Biochemist: The target is glutathione transferase, with this sequence: MKLYGSTTSPFVRRIRIVLASIDHEFLNLQIFSGADRELLASRNPTLKVPCLEDGSEIIFDSRIIYNYLADKYQYEPLTWEAENQLTLIDAANDSFVQLLLLKRSDFDIAQEKLYFNLQSERIEGVLTSLSNQINRGLFSGWNYPEICLYSLVDWVLFRELHDMQDYPELLWFYEKHQNKIEVTATDPRT

The starting minibinder is: SLLDRAIKEAYEFVKREGPEKLSLKGYKLYIAQKRLKRAIDAGDEERTKEMRKERAAALKELLS

Structure prediction before any mutation:
């Protein structure tokens, strides 16, 4: 199997952690320019990572990749409750990506604009919802939803995208898992 | 006081074991105290009032 990705993407990190004990080749691509961008475009027209190549199969979007791997290795299917947890995590992660890319495109994201305000409102609502779930004892294992939540929180801290001090439940969750071997091996800082 | 003792115990625990070993309730008290100290050091009176309320709530939750 080949995983097309980048070492700084939280969506790629989810799959790298899942694949930590499985034979694969990781291709760290420069996805914004050059031959690496052309290679990615030839495999995945969305121009996004992660992208998984397994023999003749090309699978893209981290959520579909996980479902493919879970079927291949006969992992338990995610419950609908776990799928909703992933939907929350993805919604916040996507909103953070939109704001980051807008800022990098020289937009003033502090302005009162419908699109900017909607992204910020979604982030706050989702982080609050996830924090409440931790307070109720959810996210207590180390399965795919927890891997995705960790990858989001660490990426937000790494990119300095949000003040996480108002979310002590998420920080506690982060502190709890940060020393796992598969977590340190995929740290975007190194 | 119960508050002072709980804070001291949390700090000593973190020094020995690291913050990742705290329970969620213990971690909330630990973080609330750190945020309160930061607000006081910054001279932010509104944030200081907020952080005192959060610390009191965290202690109440820990003791419940």
């Amino acid at each position: 199997m080949k995983l097309y990705g980048s070492t700084t993407s939280p969506f790629v990190r989810r799959i790298r952690i899942v694949l930590a004990s499985i034979d694969h080749e990781f291709l760290n691509l420069q996805i914004f320019s050059g031959a690496d961008r052309e290679l990615l475009a030839s495999r995945n027209p969305t121009l996004k990572v992660p992208c998984l190549e397994d023999g003749s199969e090309i699978i893209f979007d981290s959520r579909i990749i996980y479902n493919y791997l879970a079927d291949k290795y006969q992992y338990e299917p995610l419950t609908w409750e776990a799928e909703n947890q992933l939907t929350l995590i993805d919604a916040a992660n996507d909103s953070f990506v939109q704001l980051l890319l807008l800022k990098r495109s020289d937009f003033d994201i502090a302005q009162e604009k419908l699109y900017f305000n909607l992204q910020s409102e979604r982030i706050e609502g989702v982080l609050t919802s996830l924090s409440n779930q931790i307070n109720r004892g959810l996210f207590s294992g180390w399965n795919y939803p927890e891997i995705c939540l960790y990858s989001l929180v660490d990426w937000v801290l790494f990119r300095e995208l949000h003040d996480m001090q108002d979310y002590p439940e998420l920080l506690w969750f982060y502190e709890k898992h940060q020393n796992k071997i598969e977590v340190t091996a995929t740290d975007p800082r190194t | 006081s119960l508050l002072d003792r709980a804070i001291k115990e949390a700090y000593e625990f973190v020094k020995r074991e690291g913050p990742e070993k705290l329970s969620l309730k213990g971690y909330k008290l630990y973080i609330a105290q750190k945020r309160l100290k930061r607000a006081i050091d910054a001279g932010d009176e509104e944030r200081t009032k907020e952080m005192r309320k959060e610390r009191a709530a965290a202690l109440k939750e820990l003791l419940s």

Structural biologist: Every structure and binding outcome here is predicted, not measured.

Biochemist: In which direction do the binder mutations Y27M and K28M push predicted binding?

Structural biologist: Sharply downward. In the starting design, Y27 lies against the target's L171, W172 and E175. K28 rests on target P168 and E169, forming a salt bridge with E169 and a hydrogen bond with N135. Methionine offers neither ring nor charge, and the variant has no reliable placement, though either mutation could be responsible.

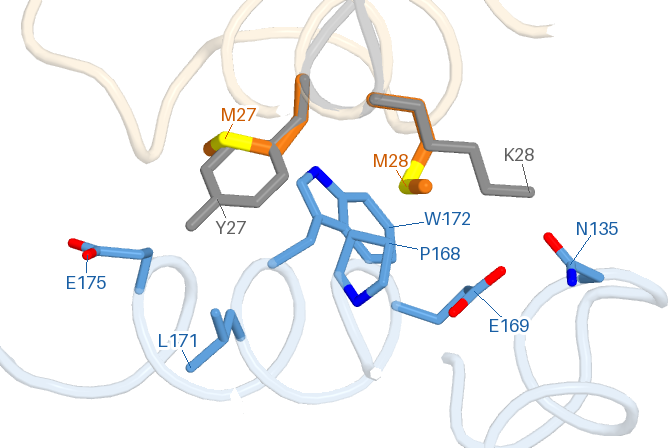
Y27M and K28M overlaid on the earlier pose near target N135, E169 and W172, with old side chains gray, new ones orange and target residues blue. Only one of the repeated predictions is pictured each time, with dashes for its possible hydrogen bonds; some don't hold up in repeat predictions, and the text doesn't count them.

Biochemist: Would a variant with L22M and R35K lose grip?

Structural biologist: No, its predicted grip tightens, making it the current lead. Loop residue 22 keeps its backbone hydrogen bond to target W172. K35, in helix 2, preserves arginine's salt bridge with target D166 and hydrogen bond to the Q165 backbone. These unchanged contacts don't explain the gain.

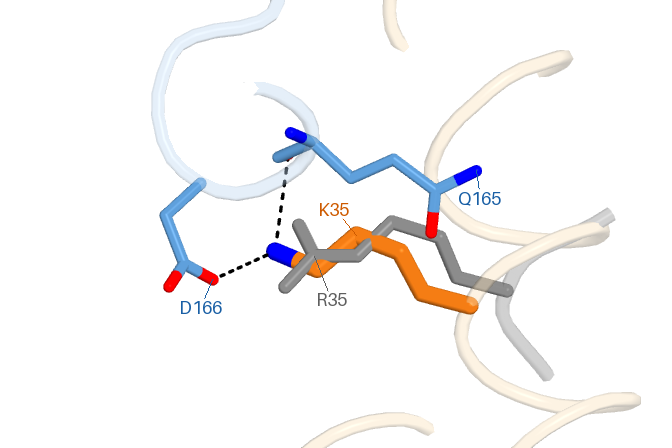
R35K beside target Q165 and D166.

Biochemist: Would K34Y, K35M and R38E likely compromise the hold?

Structural biologist: Yes, severely, with no dependable binding mode predicted. K34 only grazes target Q165, but K35 pairs with target D166, and R38 pairs with D163 while hydrogen-bonding to Q165. Removing one positive charge and reversing another probably suits this acidic patch poorly.

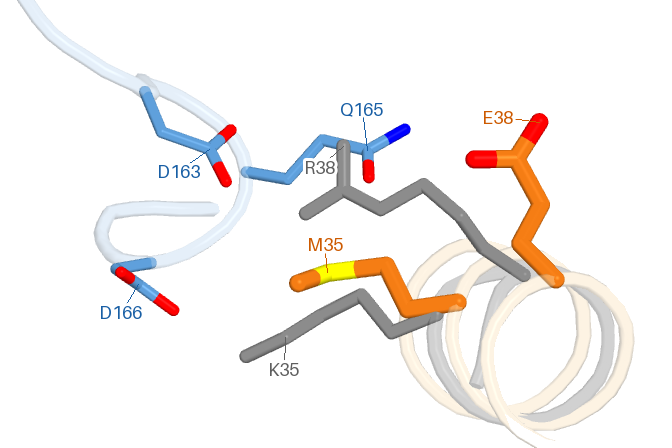
K35M and R38E overlaid on the earlier pose near target D163, Q165 and D166.

Biochemist: Is the E61K variant a stronger or weaker candidate?

Structural biologist: Much weaker, the prediction suggests. Position 61, in helix 3, makes no lasting contact with the target as either glutamate or lysine, so the contacts leave this drop unexplained.

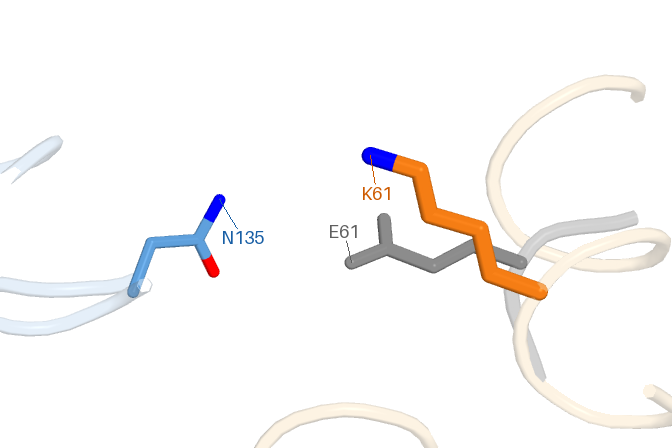
E61K shown with target N135.

Biochemist: What would you expect from L24F?

Structural biologist: Expect far weaker binding. L24, in helix 2, nestles against target E169 and W172, whereas the phenylalanine variant finds no convincing position. Its ring is also hydrophobic, but may be too bulky or rigid for that space.

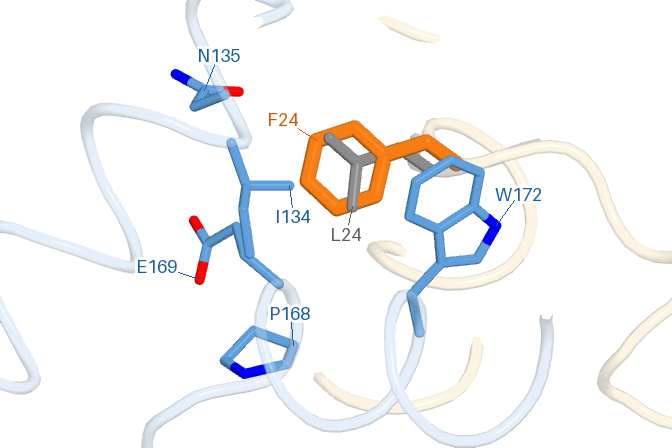
L24F near target I134, E169 and W172.

Biochemist: Do P19I and E20L compromise binding relative to the current lead?

Structural biologist: Yes, predicted binding falls. Both loop positions lean on target E175; L20 still does, but I19 only brushes it. Farther away, binder I31 loses target P168, and binder R38 loses D163 and Q165. Altering the loop may shift how helix 2 sits.

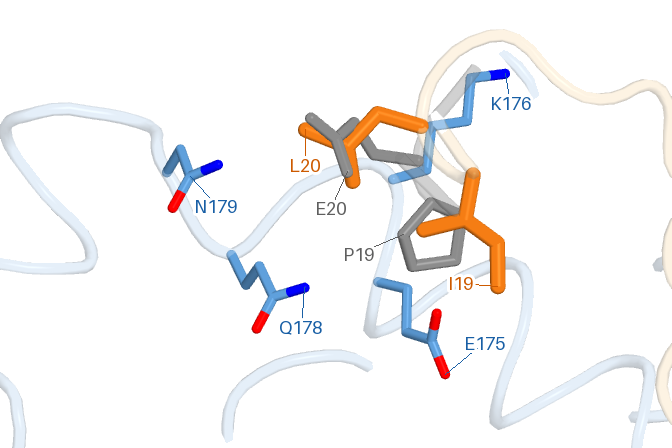
P19I and E20L near target E175 and K176.

Biochemist: Which way does Y27V move binding?

Structural biologist: Steeply down in the prediction, with no settled placement. In the current lead, Y27 spans target P168, L171, W172 and E175 and hydrogen-bonds to E175. Valine is probably too short to cover that surface, and it has no hydroxyl.

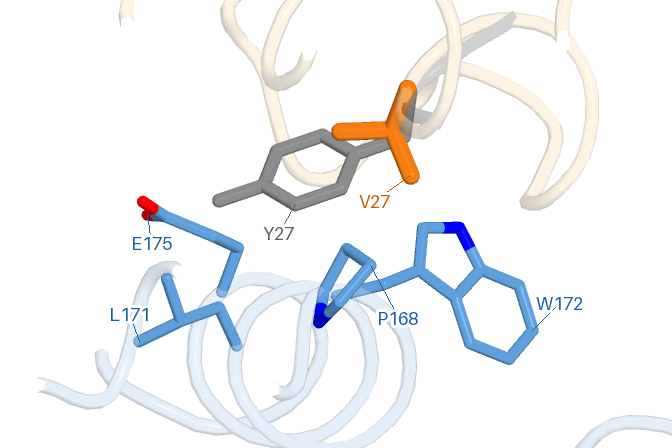
Y27V overlaid on the earlier pose near target P168, L171, W172 and E175.

Biochemist: Would K28Y with K35S loosen the grip?

Structural biologist: Yes, the modelled grip loosens greatly, and the docking becomes uncertain. These lysines supply salt bridges to target E169 and D166, respectively. Tyrosine and serine can form hydrogen bonds, but neither replaces the charge, which plausibly explains the loss.

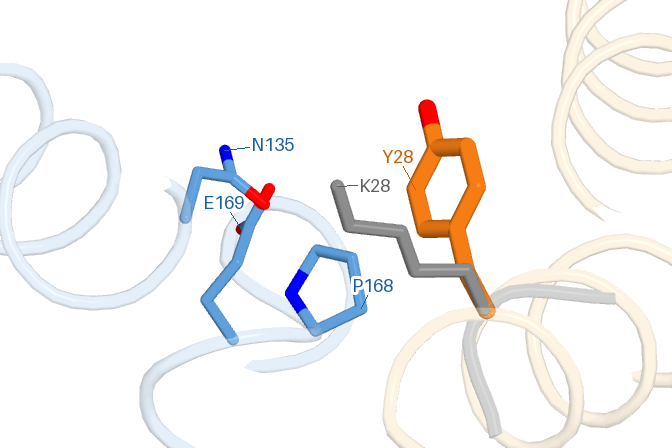
K28Y overlaid on the earlier pose near target N135, P168 and E169.

Biochemist: Is Y27I likely to weaken the hold?

Structural biologist: Yes, drastically, with no trustworthy complex predicted. Isoleucine is larger than valine, yet still lacks tyrosine's flat face for the target surface around L171 and W172, and its hydrogen bond to E175. Hydrophobicity alone seems insufficient here.

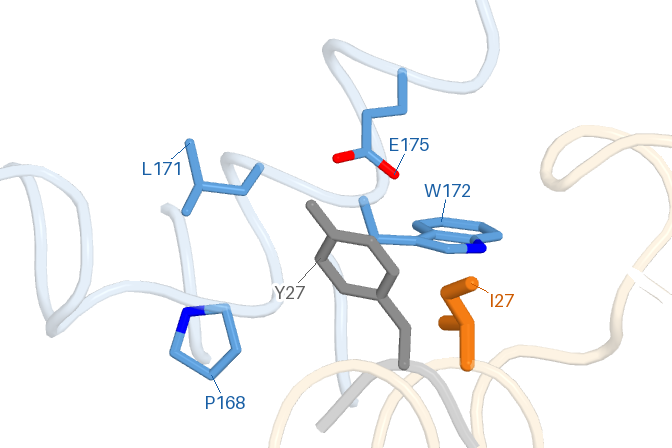
Y27I near target P168, L171, W172 and E175.

Biochemist: Do L24N, I31V and R38Y make a stronger or weaker candidate?

Structural biologist: A far weaker one, it seems, with no clear predicted pose. Asparagine puts a polar group where leucine meets target W172, valine shortens the side chain touching target P168, and tyrosine cannot form a salt bridge with target D163. Their individual costs can't be separated.

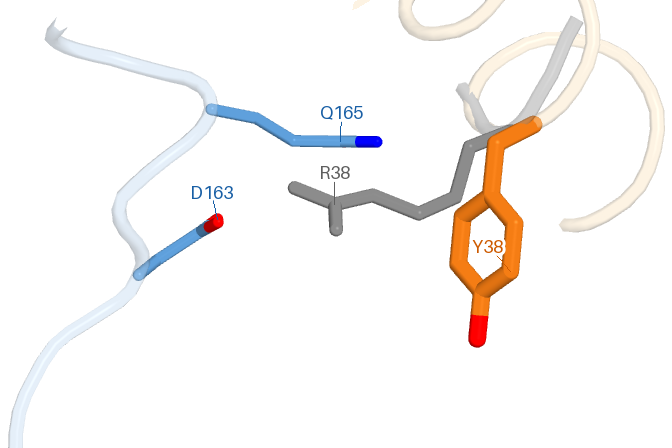
R38Y overlaid on the earlier pose near target D163 and Q165.

Biochemist: What should we expect from L24K with K28Y?

Structural biologist: Much weaker binding is expected, and the placement is unreliable. Target E169 loses its partner K28, and a charged side chain replaces leucine beside target W172. A lysine at 24 might in principle reach E169, but it doesn't appear to compensate.

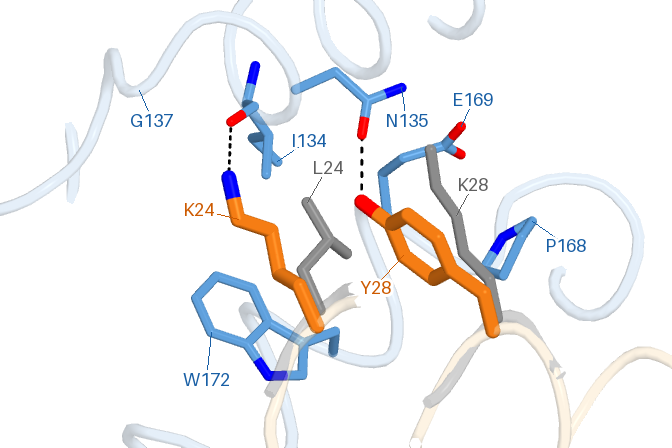
L24K and K28Y near target N135, E169 and W172.

Biochemist: Does K35R compromise binding against the current lead?

Structural biologist: No, it's a predicted improvement and becomes the current lead. The restored arginine makes the same contacts with target Q165 and D166, perhaps with better geometry from its broad guanidinium group. Only L22M now differs from the start, so the earlier gain appears to come from methionine.

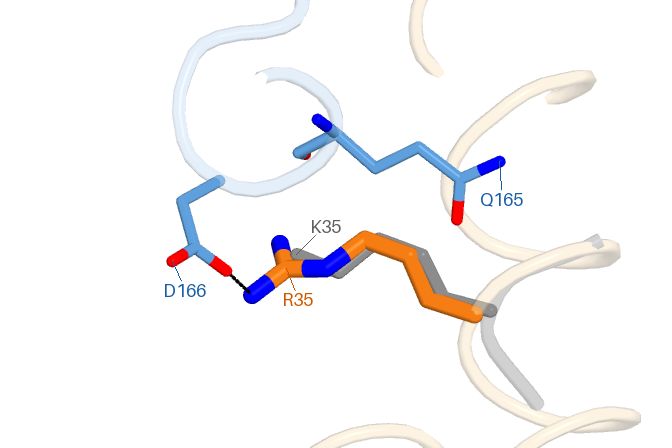
K35R beside target Q165 and D166.

Biochemist: Where do E20R and K21R push binding?

Structural biologist: Far downward, with no secure pose computed. Binder E20 touches target E175, while K21 has no persistent contact. Arginine might seem a better neighbour for E175, but target K176 is also close and could repel it. The contacts don't settle the cause.

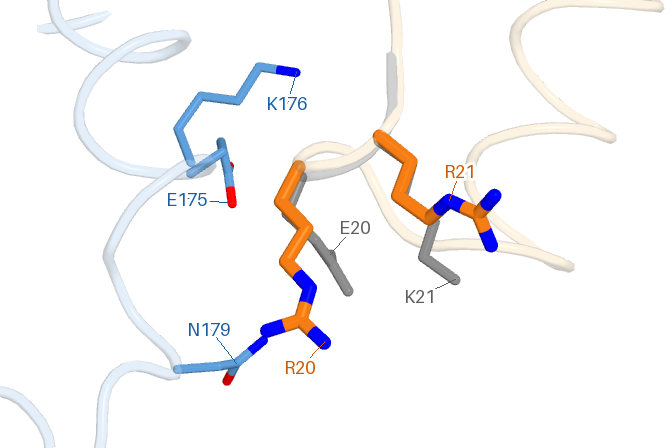
E20R and K21R overlaid on the earlier pose near target E175, K176 and N179.

Biochemist: Would a variant with E20D, M22L and Y27F lose grip?

Structural biologist: Yes, its predicted grip loosens. D20 still touches target E175, and L22 keeps the backbone hydrogen bond to target W172. F27 covers the same surface as tyrosine but loses the hydrogen bond to E175. That loss may contribute, as may giving up methionine.

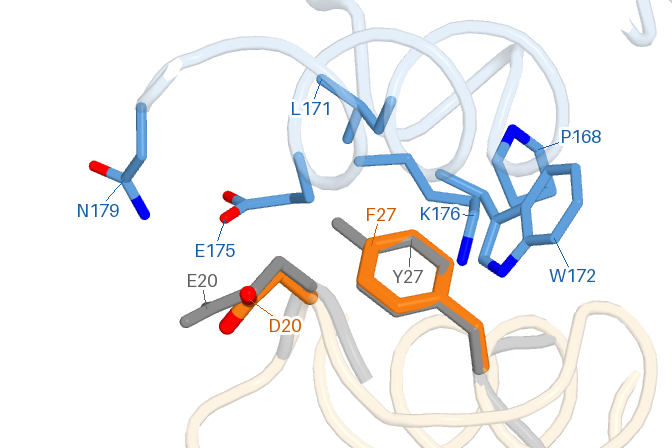
E20D and Y27F near target L171, W172, E175 and K176.

Biochemist: Would Y11F, S23D and L36V compromise the hold?

Structural biologist: Unlikely; the predicted hold tightens, and this becomes the current lead. Position 11 in helix 1 and position 36 in helix 2 have no regular target contact before or after, and loop residue 23 only skims target W172 either way. Aspartate might stabilize the start of helix 2, but the contacts don't explain the gain or single out a mutation.

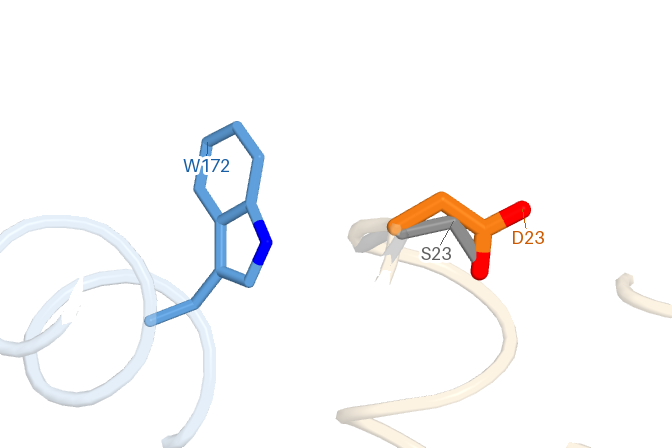
S23D beside target W172.

Biochemist: Are E20H, Y27T and K28H a stronger or weaker combination?

Structural biologist: Far weaker, it seems, with no credible predicted arrangement. E20 touches target E175 and now makes a backbone hydrogen bond to K176. Threonine removes the ring lying against target W172, and histidine, shorter than lysine and mostly neutral, is unlikely to keep position 28's salt bridge with target E169.

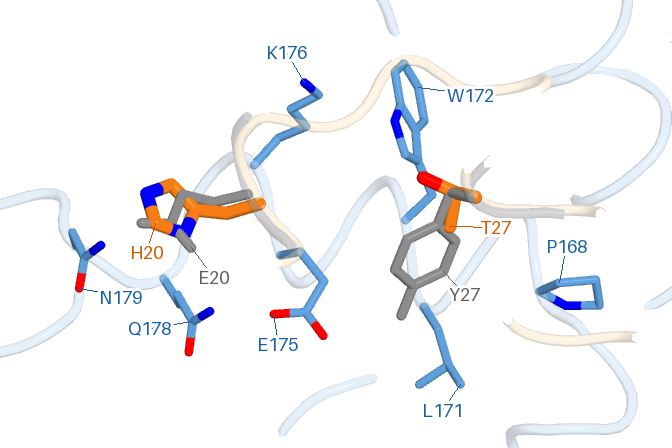
E20H and Y27T overlaid on the earlier pose near target W172, E175 and K176.

Biochemist: Which design is best overall?

Structural biologist: The one carrying Y11F, L22M, S23D and L36V, which has a confidently modelled interface and is predicted to bind far better than the start.

Its sequence is: SLLDRAIKEAFEFVKREGPEKMDLKGYKLYIAQKRVKRAIDAGDEERTKEMRKERAAALKELLS

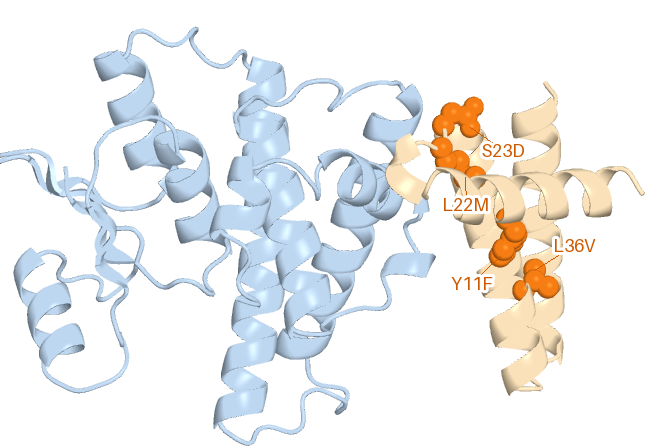
The final complex, with the target pale blue, the binder pale orange and side chains that differ from the start as orange spheres.

Biochemist: What does this target want from a binder?

Structural biologist: The predictions favor a helix that combines close hydrophobic fit with positive charge. Binder L24 fits against target I134, E169 and W172, and I31 against Q165 and P168. Position 27 seems to need an aromatic ring over target L171 and W172, preferably tyrosine for its hydrogen bond to E175.

Basic side chains meet the target's acids: binder K28 pairs with E169, R35 and R47 with D166, and R38 with D163. Arginine is favored over lysine at 35. In the binder's loop, P19 and E20 rest on target E175, while the favored methionine at 22 makes backbone hydrogen bonds with W172 and K176.

The predictions argue against phenylalanine at 24, valine or isoleucine at 27, and lysine at 61, even though that position lacks a lasting target contact. On the less direct evidence of combined mutations, they also disfavor polar residues at 24, replacing P19 or E20, and removing the positive charges at 28, 35 and 38.